A review of minibinder substitutions against a DUF3168 domain-containing protein

The starting design was a 63-residue minibinder that laid its second helix across the strands and adjoining loops of a DUF3168 domain-containing protein.

Target: MKNYRAVIRDTLKSVQSDIPYDIKMAFPESKPAGNLITFYEITNTGTELACVDVIAYQVDLWFMTLPDLLELTEKVDEALTSLGLIRQFASSDALLHDPSGYLRKSLRYGRRVDTRTNRLID

Starting binder: SEAEELFQQFQAARERVPKGDAFQLEVLLSQAEFAADMGKRDGKPEYLEIAKEMRRIIAELRQ

Backbone model:
Amino acid sequence: MKNYRAVIRDTLKSVQSDIPYDIKMAFPESKPAGNLITFYEITNTGTELACVDVIAYQVDLWFMTLPDLLELTEKVDEALTSLGLIRQFASSDALLHDPSGYLRKSLRYGRRVDTRTNRLID
Amino acid sequence: SEAEELFQQFQAARERVPKGDAFQLEVLLSQAEFAADMGKRDGKPEYLEIAKEMRRIIAELRQ
Repeated sequence: MKNYRAVIRDTLKSVQSDIPYDIKMAFPESKPAGNLITFYEITNTGTELACVDVIAYQVDLWFMTLPDLLELTEKVDEALTSLGLIRQFASSDALLHDPSGYLRKSLRYGRRVDTRTNRLID
Repeated sequence: SEAEELFQQFQAARERVPKGDAFQLEVLLSQAEFAADMGKRDGKPEYLEIAKEMRRIIAELRQ
């Protein structure tokens, strides 16, 4: 069973942007002081093949403005797909339910893993 | 269990939703989507059950 949490965190940390944000593996407990990206493992399960697992991660972006959210969404998507993960879901743009201006976009990334090599496979 | 821990986090976030706190409502929505996907994608019935309860609670909070 391969744990990709460190890989996801390092990838999110490596995104090149002038827009600041924090990264946490926790749902927000209160409104953050700034932009935040949170992520969680959704799936890490075996298959009928002994050496093949399925992994998936939910990534939520919590950003103060729509332009910043759109920029970081594109960069995060490019970074995670460059790892070889496949985007399985993206929420609609900008759910504006918070009068203080916070926006949430949810993304899901996954793929199969060869457990002998720890490589992403089809 | 992981599902019980998630539901405890949901309840804690729920307690921080005074009427008009739309940010915490977005956190609750994110947690419910996560639980639903864990139940569907990973086939974990305990997550399906808490996702159902989460959605019911969110509906009550929205009135």

All structures here were predicted, and every outcome came from scoring those models, with nothing measured.

Early in helix 2, the binder's F23 and V27 rested against target P28 and W62, while its S30 hydrogen-bonded to target Q58 and D60. Farther along, binder F34 covered target F27, Y40 and I42, and the helix's acidic residues paired with target R104 and R108. From helix 1, L6 met target F27 and R16 reached the backbone of target E29. Each mutant was built on, and compared with, the best design so far, called the baseline.

E26Q with R41F was superior by the score and became the baseline. On helix 2, Q26 replaced a salt bridge to target R104 with hydrogen bonds to both R104 and D98. Position 41 left target Q88 to lie against I42, T43, A56 and R108. A neutral amide may suit a site between opposite charges, and a ring the largely nonpolar patch, but neither substitution was tested alone.

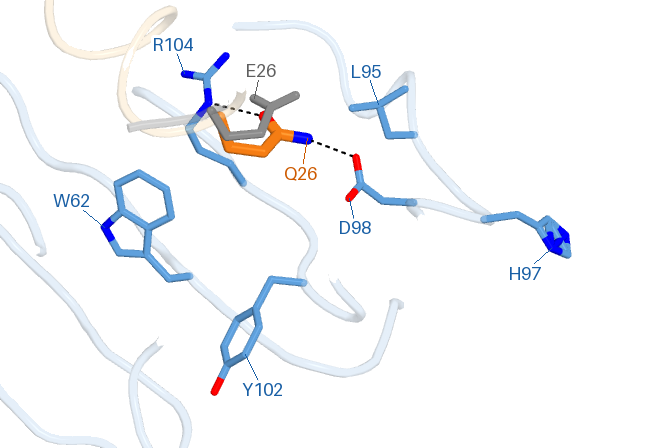
E26Q near target D98 and R104, with the old side chain gray, the new one orange and target residues blue. These views use one predicted model apiece and draw its polar contacts as dashes; the discussion ignores those that don't recur across predictions.

F23A, E33S and F34M together scored as far inferior and were dropped. No reliable binding position emerged. The mutant gave up the rings facing target W62 and Y40 along with a salt bridge to R104, so any of these losses could have mattered.

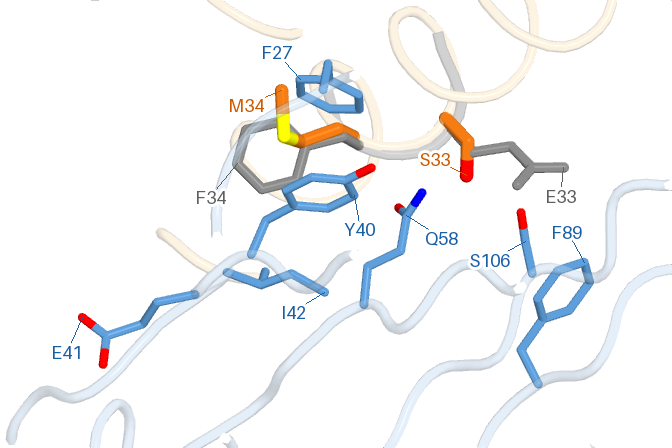
F34M and E33S, overlaid on the baseline pose, near target F27, Y40, I42 and S106.

Pairing Q26E with D37F also proved far inferior, and the binder could not be placed with confidence. D37F removed the charge that paired with target R108, while Q26E put an acid back near target D98. The starting design had accommodated E26, so that reversion alone was an uncertain explanation.

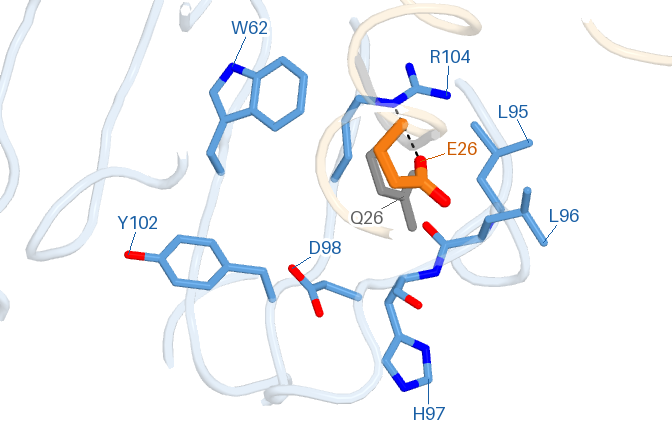
Q26E beside target W62, D98 and R104.

The score rated A22P with D37S superior, and both were kept. Proline touched target P99 and S100 as alanine had, and may have stiffened the beginning of helix 2. S37 held target R108 through a hydrogen bond, while the binder's loop residue D42 took over the salt bridge. The separate contributions remained unresolved.

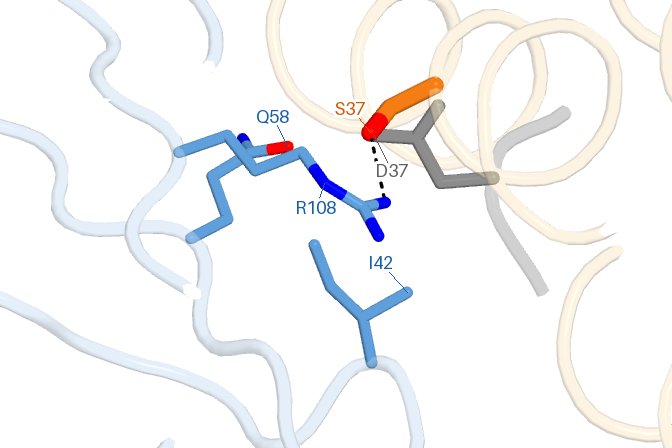
D37S with target I42, Q58 and R108.

A mutant carrying R16S, F23L and L29R was far inferior, with no dependable pose. It shortened the side chain reaching target E29 and removed the ring lying among target P28, P32 and W62. It also put a positive charge where leucine had only grazed target R104, possibly adding repulsion.

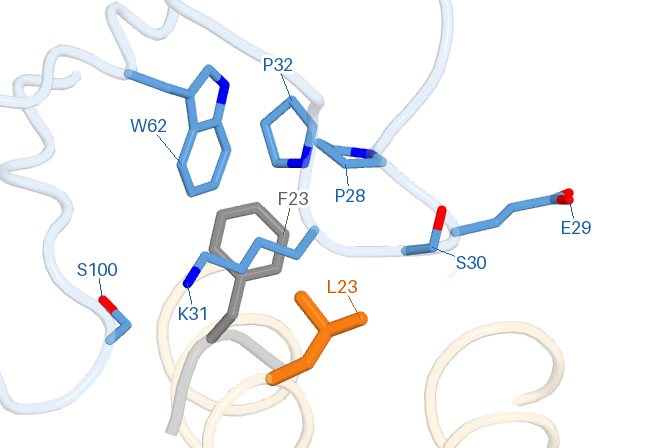
F23L, overlaid on the baseline pose, among target P28, P32 and W62.

E2D, P22V and L29F gave a far inferior score and an uncertain placement. Binder E2 had made no lasting contact and L29 very little, whereas P22 had sat against target P99 and S100. Branched valine or the added ring might have fitted poorly, but the contacts did not settle the cause.

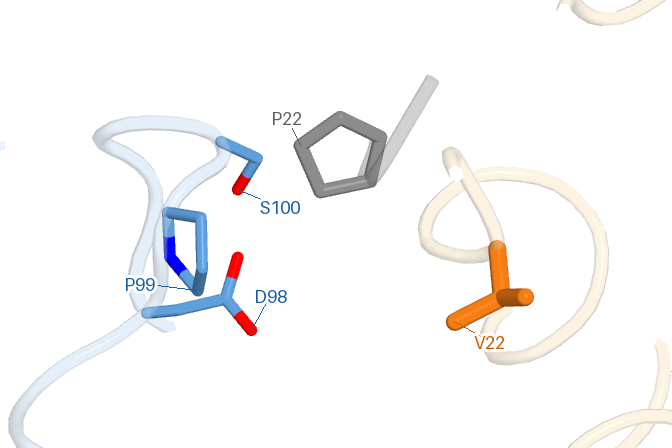
P22V, overlaid on the baseline pose, beside target D98, P99 and S100.

Q24M alone left the score essentially unchanged and was not adopted. Glutamine's hydrogen bond to the backbone of target E29 gave way to methionine resting along target E29 and S30. This edge of helix 2 seemed to accept either kind of contact.

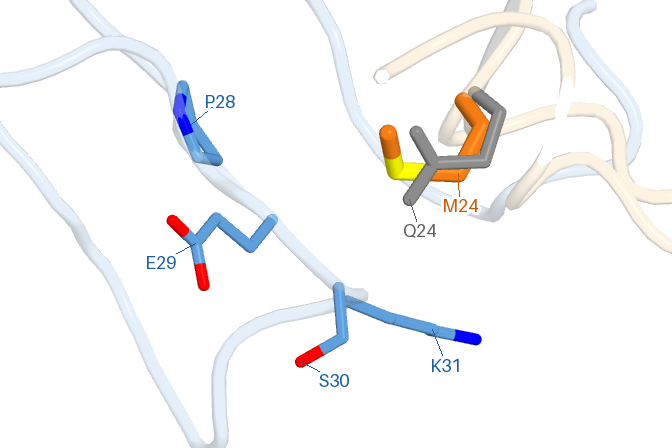
Q24M along target P28, E29, S30 and K31.

Combining P22T, F23Q and Q26E was far inferior by the score. The model found no convincing complex. All three positions had faced the target loop spanning D98 to Y102, and a polar amide replacing the ring or an acid approaching D98 could each have disrupted that fit.

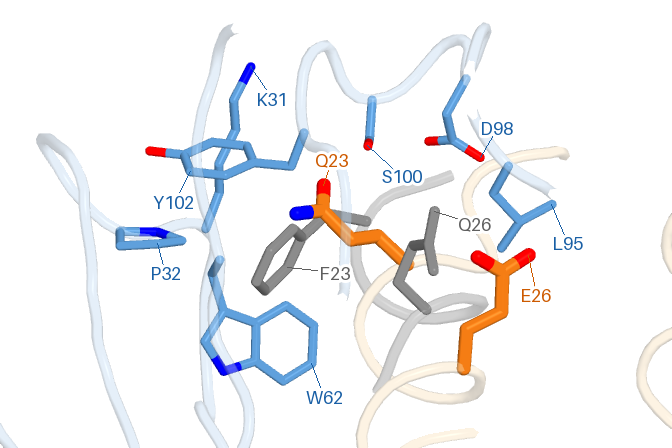
F23Q and Q26E, overlaid on the baseline pose, near target P32, W62, D98 and Y102.

R16Q, made on its own, came out far inferior. Arginine had stretched from helix 1 to lie against target E29 and hydrogen-bond to its backbone, whereas glutamine kept no consistent contact. Arginine's reach, and perhaps its positive charge beside an acidic residue, appeared important for holding this loop.

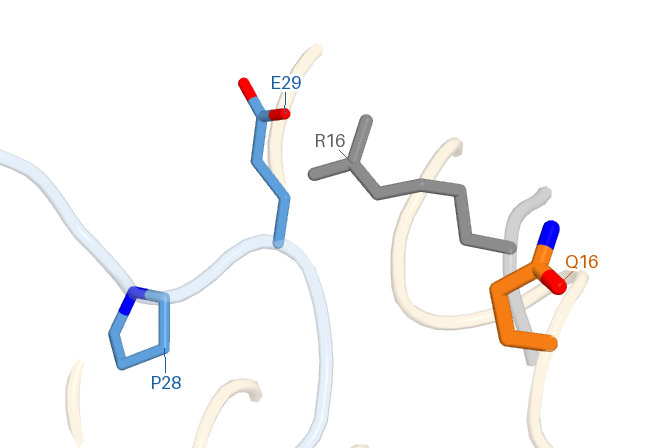
R16Q opposite target P28 and E29.

With S30D and S37E, the score was far inferior and the binding position unresolved. Binder S30 had sat against target W62 while hydrogen-bonding to Q58 and D60, so aspartate probably brought like charges together in a confined space. S37E also replaced the hydroxyl bonded to target R108 and may have shared in the loss.

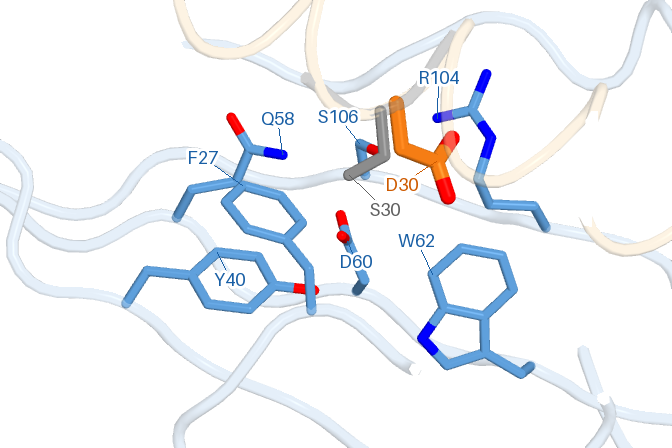
S30D, overlaid on the baseline pose, near target Q58, D60 and W62.

F23G, S30Q and S37R made a far inferior mutant. The binder adopted a different pose, in which G23 merely brushed target F89 and R108, Q30 hydrogen-bonded to target Y40 and Q58, and R37 reached target P28 and E29. These contacts apparently did not compensate for losing the original arrangement.

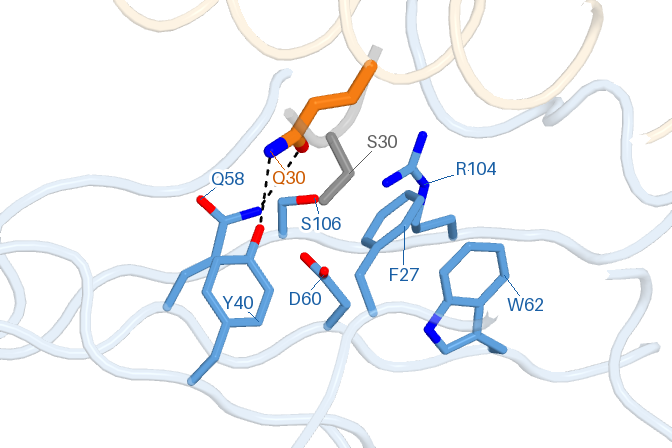
S30Q with target F27, Y40, Q58 and D60.

The single substitution P18K was superior by the score and joined the baseline. Neither residue at this helix 1 position engaged the target consistently, although binder Q26 gained contact with target W62, and binder S30 with target R104. Replacing proline may have relaxed the local backbone, an indirect effect that the contacts could not establish.

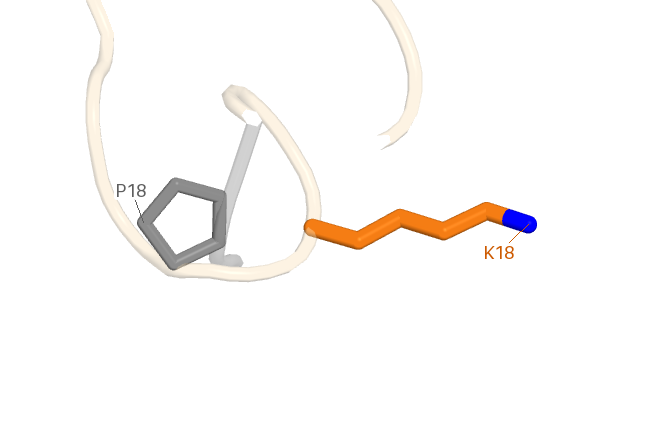
P18K on the binder, with no target residue close enough to draw.

S30Q with F41E scored as far inferior, and no trustworthy pose was found. Glutamine was probably too long for serine's place beside target Q58, D60 and W62. F41E simultaneously removed a ring that by then lay against target F89 and R108, leaving the cause ambiguous.

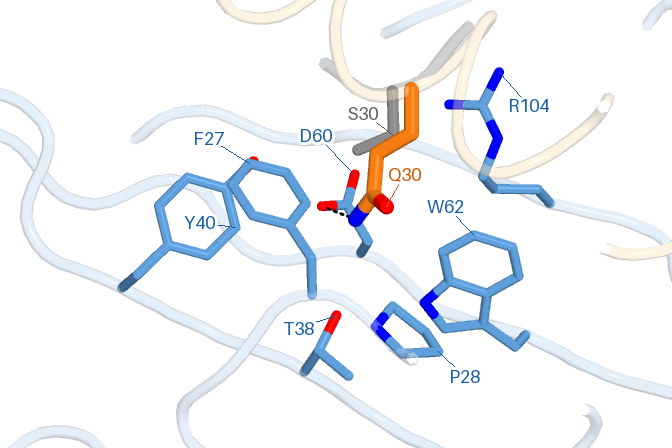
S30Q among target F27, Y40, D60 and W62.

For Q26K with L29I, the result was far inferior, without a reliable placement. Q26 had hydrogen-bonded to target R104 and the backbone of Y102, and lysine may have been repelled by that arginine. L29 had scarcely met the target, though isoleucine could have made helix 2 less stable.

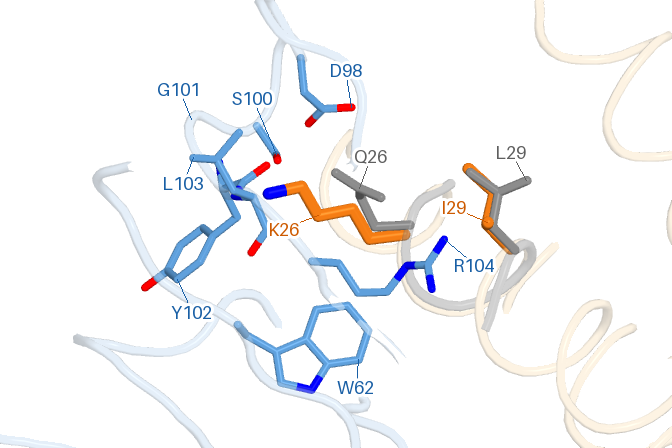
Q26K and L29I, overlaid on the baseline pose, near target D98, Y102 and R104.

Q24M, K40E and D42G together were superior, and all were carried forward. M24 again exchanged a hydrogen bond for packing against target E29. Position 40 had no steady target partner either way, and G42 surrendered the salt bridge to target R108. Since Q24M had been neutral on an earlier baseline, altered charge or loop flexibility may have helped, but the contacts offered no clear explanation.

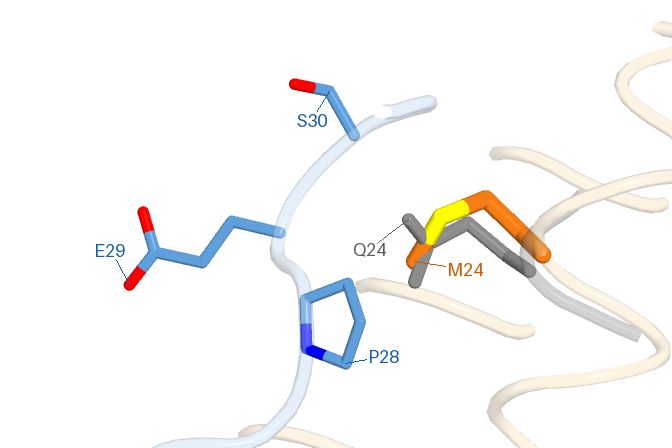
Q24M beside target P28, E29 and S30.

By the score, F23Y with M38Q was far inferior. Y23 retained most of phenylalanine's neighbours except target S100, Q38 still touched target I42, and binder F34 lost its packing against target Q58. These small shifts hardly explained so large a drop, though both substitutions brought polar groups to sites that may prefer nonpolar ones.

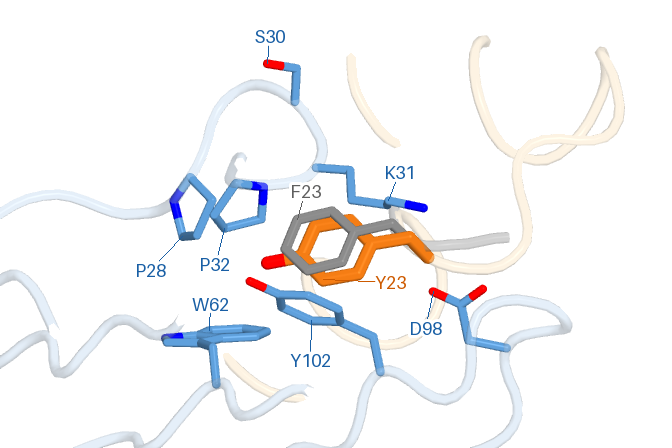
F23Y among target P28, P32, W62 and Y102.

L6A, E33H and G42E yielded an inferior score and were discarded. Alanine no longer reached target F27, H33 added target Q58 to the existing contact with F89, and E42 only skimmed target I42. Binder E40 gained a salt bridge to target R108, but the lost packing of L6, and of Q26 against target R104, may have outweighed the gains.

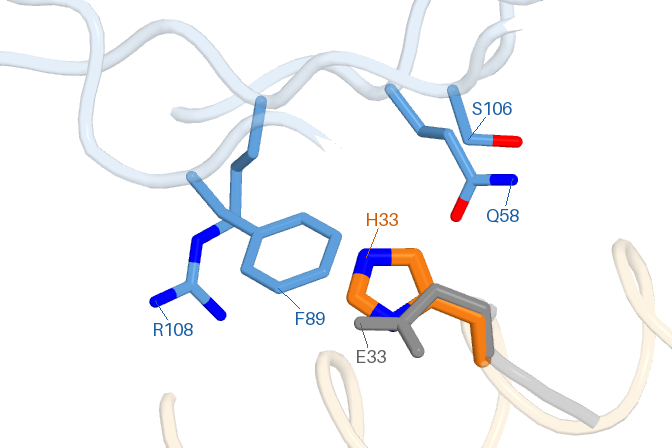
E33H near target Q58, F89, S106 and R108.

Q31F with S37R was far inferior to the baseline. F31 lay against target F27 as glutamine had. R37 made new hydrogen bonds to target Q58 and S106 but placed its positive charge beside R108, while binder E33 lost contact with target F89. Repulsion or crowding was plausible, although a cost from F31 could not be excluded.

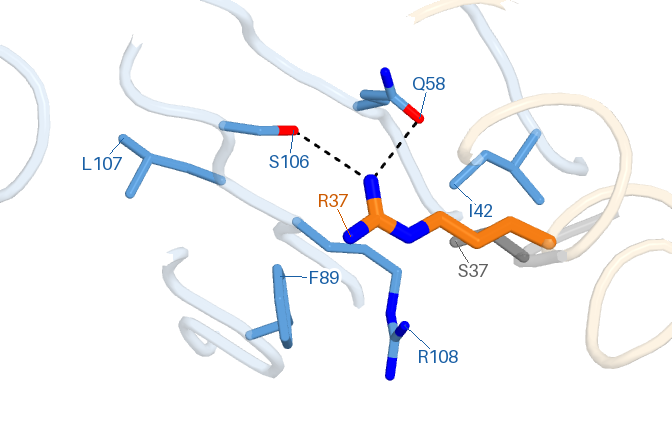
S37R with target I42, Q58, S106 and R108.

The best design overall was the one produced by Q24M, K40E and D42G, which also retained P18K, A22P, E26Q, D37S and R41F. It was far superior to the start by the score, and its interface was predicted with confidence.

Final binder: SEAEELFQQFQAARERVKKGDPFMLQVLLSQAEFAASMGEFGGKPEYLEIAKEMRRIIAELRQ

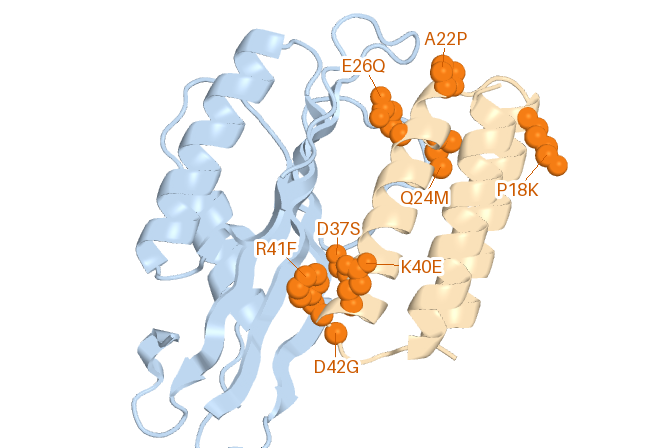
The final complex, with the target pale blue, the binder pale orange and side chains that differ from the start as orange spheres.

The predictions favored a helix lying across the target's strands, with binder F23 and V27 against target P28 and W62, and binder F34 and M38 on the nonpolar patch around target I42. Between them, they favored a small serine at binder position 30 for target Q58 and D60, and a neutral glutamine at 26 for target D98 and R104. Binder S37 and F41 suited the surroundings of target R108, and P22 those of target P99. From helix 1, L6 covered target F27 and R16 held the backbone of target E29. Single substitutions supported arginine over glutamine at 16, lysine over proline at 18, and either glutamine or methionine at 24. The other preferences were inferred from combined substitutions or contacts alone. With that caution, the predictions argued against shortening binder R16 or L6, shrinking F23 or making it polar, enlarging or charging S30, charging position 26, and placing a bulky side chain at 37.